# Fitting a minibinder to a helical patch on a bacterial synthase

A phenylalanine juts from a helix near the C-terminus of our target, CMP-N,N'-diacetyllegionaminic acid synthase from Pirellulaceae. It belongs to a largely nonpolar strip bordered by glutamates and an arginine, and a 63-residue minibinder with three helices lies against this surface. No experiment stands behind the structures or binding outcomes here; all are computed predictions.

Target sequence: MEIVALIGVRGGSKRVKNKNSRPFAGSNLLELKIATLRRVPGIARVIVNSECDHLLDIARSSGAETIKRDPQFANDHITSSDYYQHVAENCPAEIILSASVTTPLFTVESYQKGIEAFRRADYAKHDSVTSCCRIKEFLYRDGVALNYDPQNQVRSQDLPRIMAVNYGFSIIRRDDMIKLRNIVGKRPLMIETSRLESIDIDTQEDFFIASTLYNALQAEKREAA

Starting binder: RKKYSPEIEELLEFMFAAMRPDLQEATLELFEKASDDSIESLLKQYVDNVEEFRERRRRRRRR

Co-folded model of the target and the binder:
């Protein structure tokens, strides 16, 4: 079965102007993600879905296919569920790998792990694969501890393993994505990725942090080689 | 820990203050693998942004 990478991006953002086309590490977030996904064995095609013609031009110049999104699905008011259903309905694929441009530190190796896990999975046990990172924090809801006993506090590394979806990638059948209105299925197989890979860019500070760490990783790789 | 120029030390403070503790740990591990000269050279690219970061920090503190 063919796996198609889907990147949903939009041009407008109130918090960070032109986030997805803004200069990052000598390029921009969209170009970097397309380049990374094109290096992943097992991804047949990369499709960029956007309402913004400029982002679609960038995508085509980077070797991705494009789908123009109805602007009513590219605003601050649409729910994530409505968005996921809409982009899946318009995606010509049997299997969708959803990838975020705002996690620029995600590695080819982690995408490969997710694809391999999806292809080996028994659908009855796992209908989807999603990337995640471990929470090493003492969690409360409404004043009640969720993951530890306050009268016998353990070290954070000894906490029960609780995972947070980091939205680096999710792999799901197109029909399930439409039906469930989500990229994480009813029975997800969780693939743990590193804390560095889990960095998500939302603010100007995030841009600074992610760009610095991206360049440090590249420098470390050159020194190690 | 090597001491860098005042501007670079301030950039490090901005960077780490915006991080969760587990990201701070991962970052320190990465920086130990990279040479101090590599880290300094990398952060010098952001020295012209120091005043922008100072202003953003002041706005956050007022809230």
């Amino acid at each position: 079965m063919e796996i198609v990478a889907l990147i949903g991006v939009r041009g407008g953002s109130k918090r960070v102007k032109n986030k997805n086309s803004r200069p990052f590490a000598g390029s921009n977030l969209l170009e970097l993600k397309i380049a990374t996904l094109r290096r992943v064995p097992g991804i047949a095609r990369v499709i960029v879905n956007s309402e913004c013609d400029h982002l679609l031009d960038i995508a085509r110049s980077s070797g991705a296919e494009t789908i123009k999104r109805d602007p009513q699905f590219a605003n601050d008011h649409i729910t994530s569920s409505d968005y996921y259903q809409h982009v899946a309905e318009n995606c010509p694929a049997e299997i969708i790998l959803s990838a975020s441009v705002t996690t620029p530190l995600f590695t080819v190796e982690s995408y490969q792990k997710g694809i391999e896990a999806f292809r080996r999975a028994d659908y009855a046990k796992h209908d989807s694969v999603t990337s995640c990172c471990r929470i090493k924090e003492f969690l409360y809801r409404d004043g009640v501890a969720l993951n530890y006993d306050p009268q016998n506090q353990v070290r954070s590394q000894d906490l029960p393993r609780i995972m947070a979806v980091n939205y680096g990638f999710s792999i799901i059948r197109r029909d399930d994505m439409i039906k469930l209105r989500n990229i994480v299925g009813k029975r997800p197989l969780m693939i743990e990725t590193s804390r560095l890979e889990s960095i998500d860019i939302d603010t100007q500070e995030d841009f600074f942090i992610a760009s610095t760490l991206y360049n440090a990783l590249q420098a470390e790789k050159r020194e190690a080689a | 820990r090597k001491k860098y120029s005042p501007e670079i030390e301030e950039l490090l403070e901005f960077m780490f203050a915006a991080m969760r503790p587990d990201l701070q740990e991962a970052t320190l591990e990465l920086f130990e693998k990279a040479s101090d000269d590599s880290i300094e050279s990398l952060l010098k690219q952001y020295v012209d942004n120091v005043e922008e970061f100072r202003e953003r920090r002041r706005r956050r503190r007022r809230r």

At the outset, the binder's Leu11, Met15, Tyr46 and Phe53 surround that phenylalanine, Phe208. The binder's second helix runs from the target's Arg195 toward its Glu220, while the third reaches from target Glu223 to Glu205. We compare each mutant with the incumbent, the best design so far.

## 1. Position 20

Is the mutant with glutamate in place of Arg20 better, worse or the same as the incumbent? Better, by prediction.

In the loop before the binder's second helix, Arg20 holds a positive charge near the target's Arg195. Glutamate turns that repulsion into a salt bridge, which apparently outweighs having the target's negative Glu137 nearby. We carry Glu20 forward.

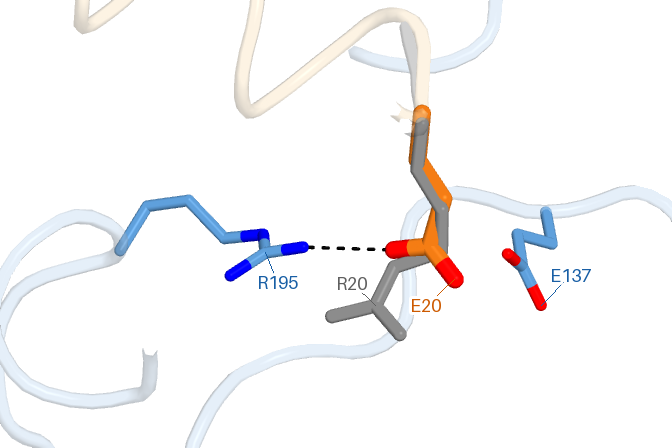
Glutamate (orange) in place of Arg20 (gray), with the target's Glu137 and Arg195 (blue). Dashes in these pictures mark polar contacts in a single prediction; a bond that most other predictions lack is treated as absent in the text.

## 2. Position 53

Could tyrosine in place of Phe53 weaken the interaction? Yes, it is predicted to.

Phe53, on the binder's third helix, rests against the target's Phe208. Tyrosine finds no lasting contact, and the binder's Arg56 also leaves target Gln204. The added hydroxyl may be hard to accommodate in this arrangement. The incumbent stands.

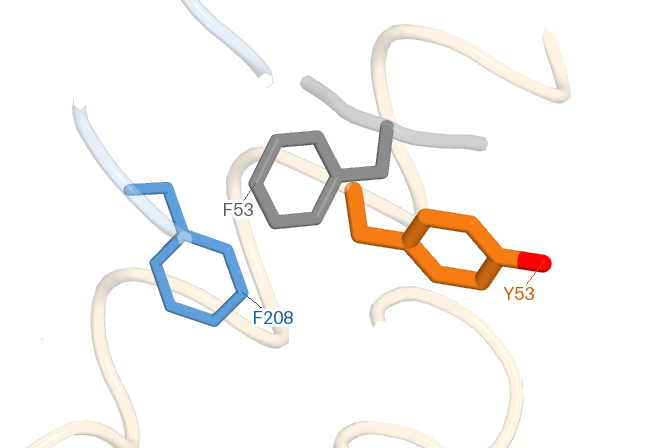
Tyrosine in place of Phe53, beside the target's Phe208.

## 3. Position 42

How would arginine in place of Leu42 change the interaction? We expect it to weaken greatly.

This third-helix leucine lies against the target's Asn215 and Ala216. With arginine, the binder cannot be placed reliably, so we have no new contacts to inspect. A long, charged side chain probably fits poorly where leucine covers a small nonpolar residue. Leu42 stays.

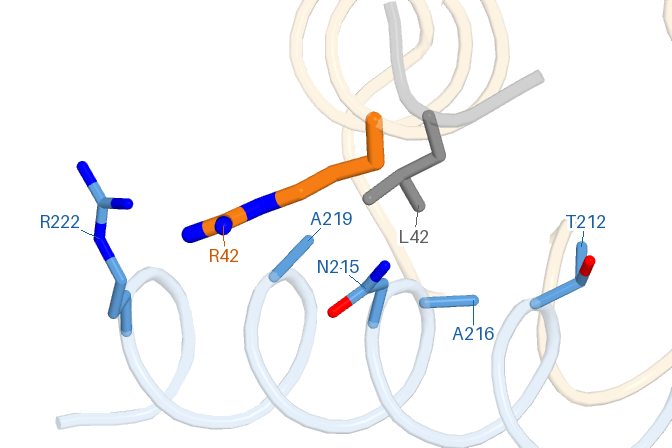
Arginine in place of Leu42, with the target's Thr212, Asn215, Ala216, Ala219 and Arg222.

## 4. Position 31

Is it true that leucine in place of Phe31 would leave binding unaffected? No, predicted binding drops sharply.

From the second helix, Phe31 meets the target's Leu213, whereas the mutant yields no trustworthy bound arrangement. Leucine is also hydrophobic, so this incumbent seems to depend on the ring's size or shape. We keep Phe31.

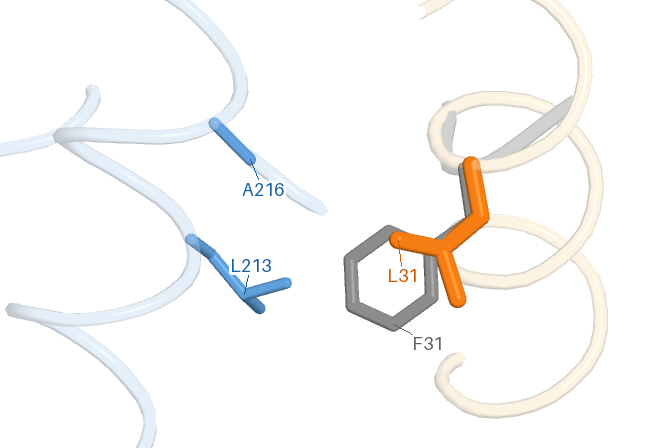
Leucine in place of Phe31, with the target's Leu213 and Ala216.

## 5. Position 52

Does threonine in place of Glu52 make binding better, worse or the same? About the same, as computed.

Glu52, on the third helix, only grazes the target's Gln204, so little seems lost when threonine makes no stable contact. Elsewhere, the backbone of binder Ser35 gains a hydrogen bond to target Glu223, without evident benefit. The edit is left behind.

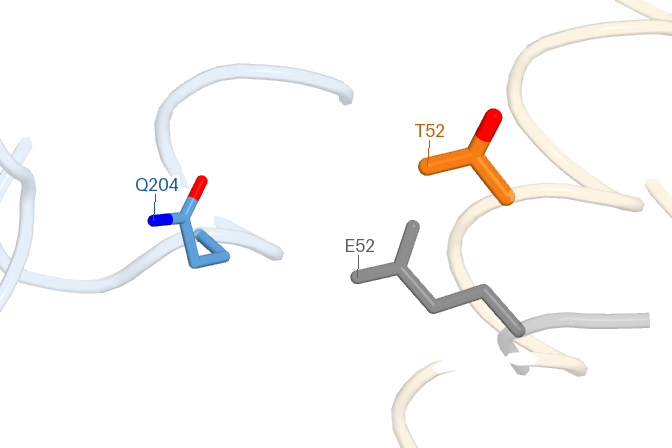
Threonine in place of Glu52, near the target's Gln204.

## 6. Positions 34 and 53

Could isoleucine in place of Ala34, together with tyrosine in place of Phe53, weaken the interaction? Unlikely; the pair is predicted to strengthen it greatly.

In the loop between the second and third helices, Ala34 hardly reaches the target's Glu223. Isoleucine spreads across target Ala216, Ala219, Glu220 and Glu223, and the backbone of binder Ser35 hydrogen-bonds to Glu223. Tyr53 this time keeps the contact with target Phe208.

Tyrosine alone fares worse in this same incumbent, so the gain points to Ile34, probably because it buries the alanines and the glutamates' carbon stems. We cannot say whether tyrosine helps in its company. Both edits go forward.

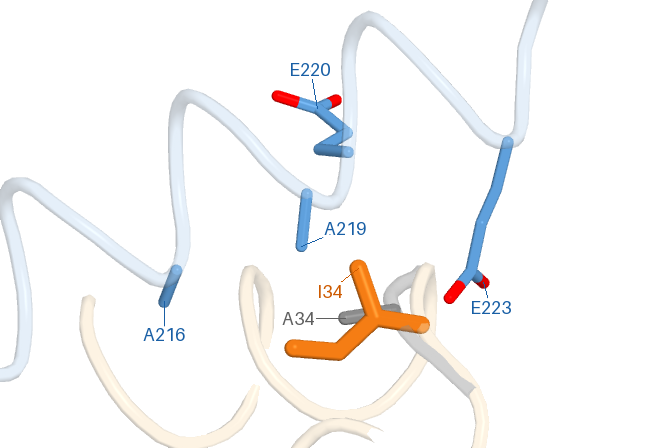
Isoleucine in place of Ala34, with the target's Ala216, Ala219, Glu220 and Glu223.

## 7. Position 56

How would lysine in place of Arg56 change the interaction? Hardly at all, by prediction.

Either side chain forms a salt bridge from the third helix to the target's Glu205. Lysine gives up arginine's contact with target Gln204, which appears to matter little. Arg56 remains.

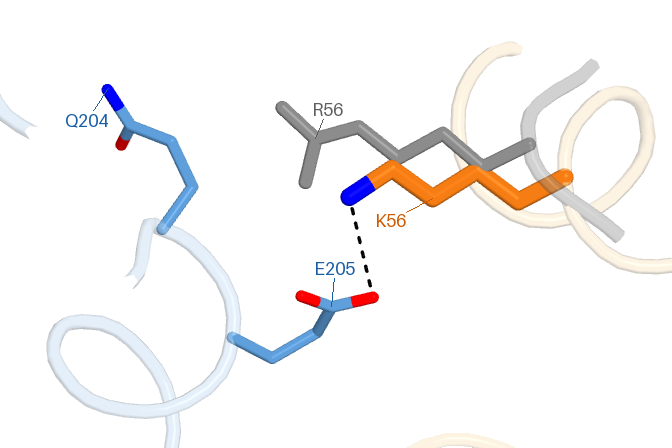
Lysine in place of Arg56, with the target's Gln204 and Glu205.

## 8. Position 40

Is it true that leucine in place of Glu40 would leave binding unaffected? No, computed binding rises.

Neither residue at this third-helix position holds a contact with the target, yet the interface shifts. The binder's Ala26, Leu30 and Tyr46 gain contacts with target Arg195, Leu196 and Ile209, respectively. Meanwhile binder Leu11 and Met15 leave target Phe208, and Met15 also leaves Thr212. Leucine may alter how the helices settle together, but no direct contact explains the gain. Leu40 joins the incumbent.

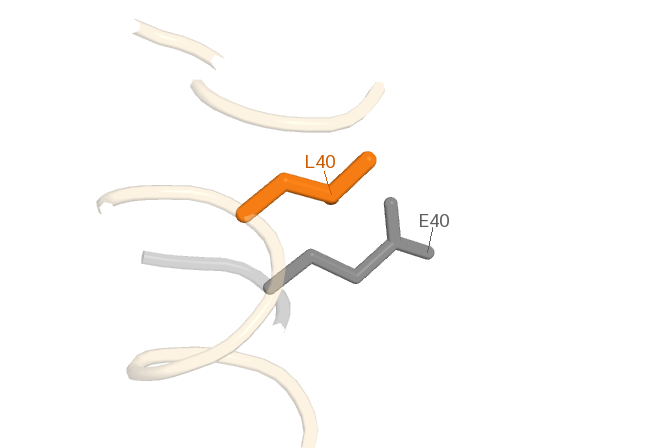
Leucine in place of Glu40, with no target residue near enough to draw.

## 9. Position 31

In the present incumbent, is leucine in place of Phe31 better, worse or the same? The prediction is about the same.

The ring now sits against the target's Ala216, which leucine only brushes, and the mutant loses the contact between binder Met19 and target Ile209. Recall how costly this edit is in mutant 4. The binder has since acquired Ile34, Tyr53 and Leu40, which may give it enough support to do without the ring. With nothing gained, Phe31 stays.

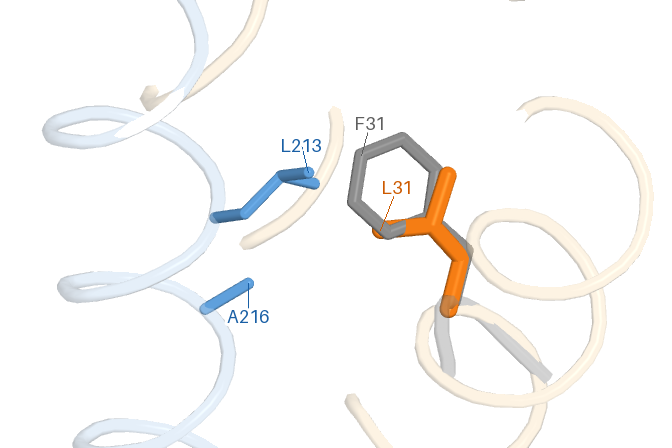
Leucine in place of Phe31, beside the target's Leu213 and Ala216.

## 10. Positions 49 and 54

Could lysine in place of Asn49, with phenylalanine in place of Arg54, weaken the interaction? Unlikely; it is expected to stay similar.

Both lie on the third helix. Lysine leans on the target's Phe208 as asparagine does, while phenylalanine trades a salt bridge with target Glu205 for a glancing touch. The edits may each be neutral or may offset one another. Neither is kept.

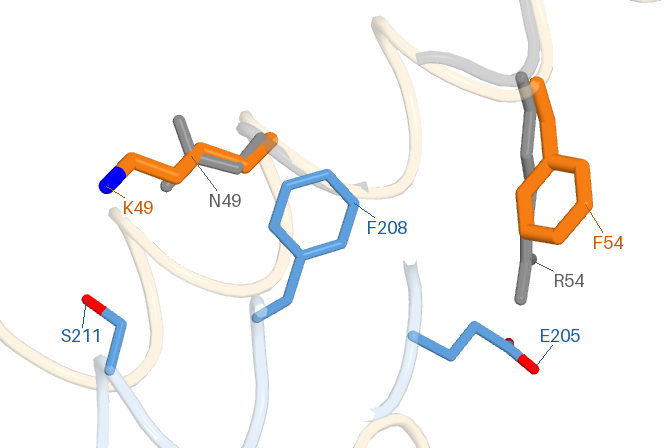
Lysine in place of Asn49 and phenylalanine in place of Arg54, with the target's Glu205, Phe208 and Ser211.

## 11. Positions 1 and 38

How would histidine in place of Arg1, plus threonine in place of Ser38, change the interaction? In the prediction it barely moves.

The binder's first residue has no persistent target partner in either form. On the third helix, threonine, which also carries a hydroxyl, preserves serine's hydrogen bond to target Glu223. Binder Lys33 loses its salt bridge to target Glu220 at no apparent net cost. The incumbent holds.

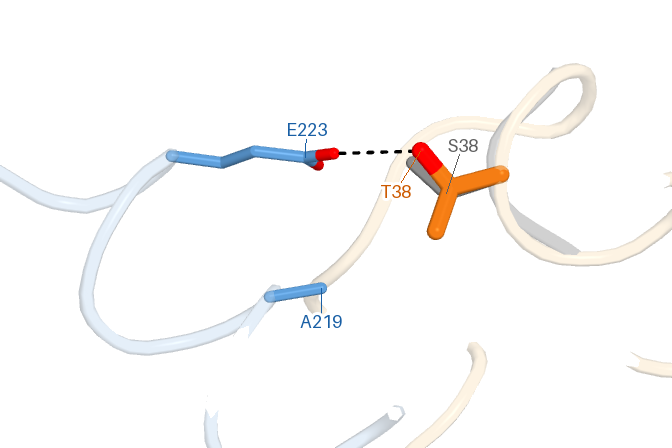
Threonine in place of Ser38, with the target's Ala219 and Glu223.

## 12. Position 18

Is it true that isoleucine in place of Ala18 would leave binding unaffected? Yes, modelled binding is essentially unchanged.

From the first helix, alanine just skims the target's Ile209. Isoleucine settles against both Ile209 and Glu205, but binder Arg54 loses its salt bridge to that glutamate. Gain and loss may cancel, and Ala18 stays.

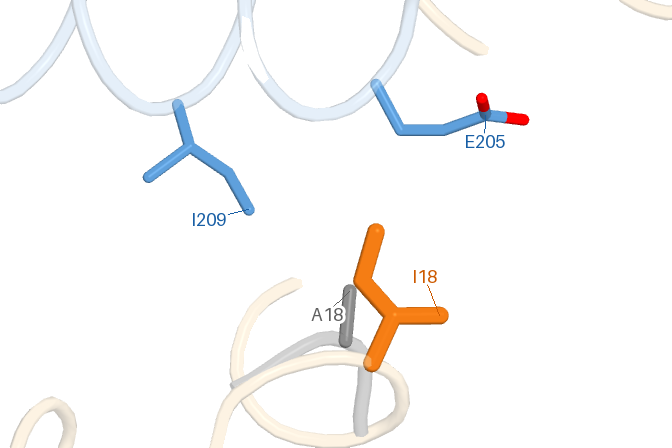
Isoleucine in place of Ala18, with the target's Glu205 and Ile209.

## 13. Position 18

And is methionine in place of Ala18 better, worse or the same? It is predicted to be about the same.

This flexible side chain lies along the target's Glu205, instead of lightly touching Ile209 as alanine does. Neither larger residue helps, which suggests that extra bulk here earns little. We retain alanine.

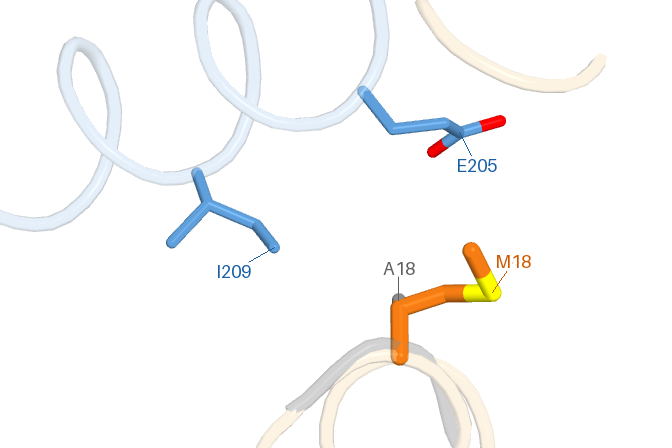
Methionine in place of Ala18, with the target's Glu205 and Ile209.

## 14. Position 20

Could aspartate in place of Glu20 weaken the interaction? Probably not; computed binding stays similar.

The shorter acid keeps the loop's salt bridge to target Arg195 and avoids target Glu137. However, binder Asp22 switches its salt bridge from Arg195 to target Lys136, and binder Ala26 and Leu30 lose touch with Arg195 and Leu196, respectively. These shifts may offset the eased repulsion. Glu20 remains.

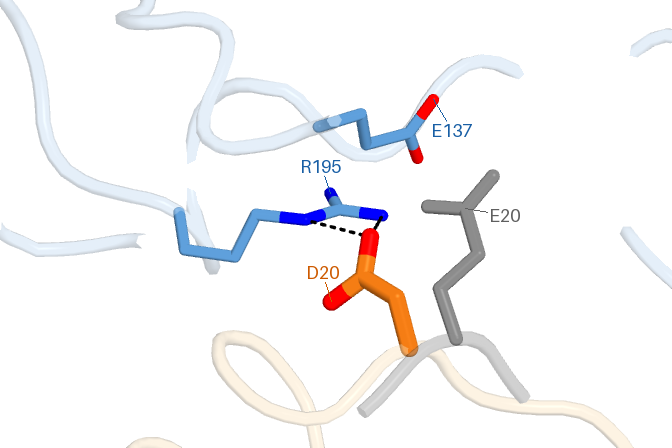
Aspartate in place of Glu20, with the target's Glu137 and Arg195.

## 15. Position 54

How would histidine in place of Arg54 change the interaction? We expect essentially no change.

Arginine's salt bridge from the third helix to target Glu205 disappears, and the shorter, mostly neutral histidine finds no regular partner. Together with mutants 10 and 12, this suggests the bridge is dispensable, perhaps because water competes for both charges. The edit is not adopted.

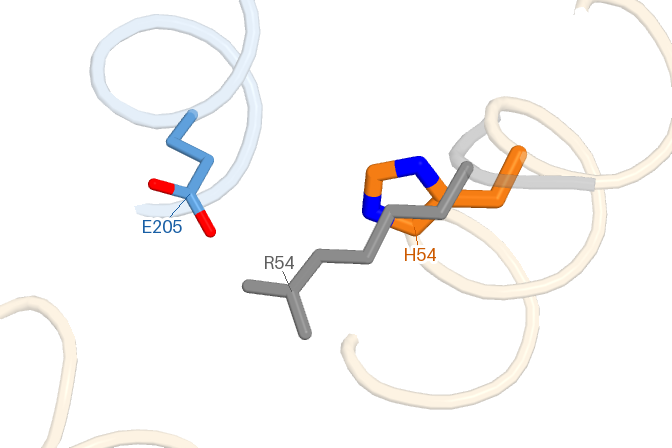
Histidine in place of Arg54, near the target's Glu205.

## What does this target want?

The best design overall carries Glu20, Ile34, Leu40 and Tyr53. It is predicted to bind far better than the starting binder, through a confidently modelled interface.

Final binder: RKKYSPEIEELLEFMFAAMEPDLQEATLELFEKISDDSILSLLKQYVDNVEEYRERRRRRRRR

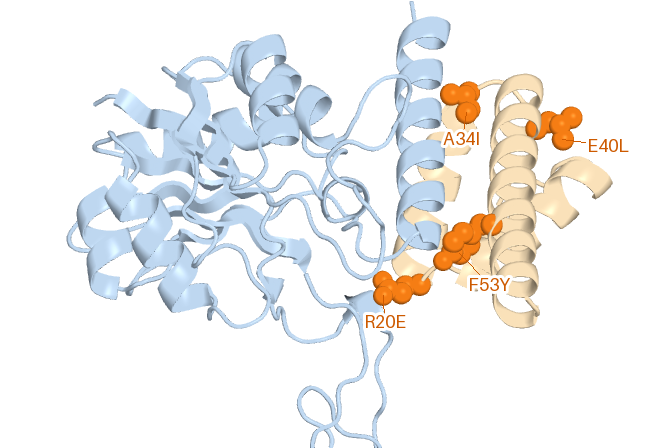
The final complex, with the target pale blue, the binder pale orange and the side chains that differ from the start as orange spheres.

The predictions favor nonpolar cover along the target's strip. The binder's Leu23, Ala26, Thr27 and Leu30 cover the surface formed by target Leu196, Ile199, Leu213 and Leu217, while binder Tyr46, Asn49, Val50 and Tyr53 gather around target Phe208. Near target Ala216, they favor substantial hydrophobic side chains: isoleucine at binder position 34, leucine at 42 and, as the safer choice, phenylalanine at 31. Leucine at 40 appears to help indirectly, and the choice of aromatic ring at 53 needs judging in context.

At the edges, the predictions favor an acid at binder position 20, facing target Arg195, and accept either serine or threonine at 38, facing target Glu223. Extra bulk at binder position 18 and the salt bridge from 54 seem to add little. What they warn against is arginine beside the target's Arg195, arginine in the nonpolar seat at binder position 42, and shrinking the binder's Phe31 unless the rest of the interface can make up for it.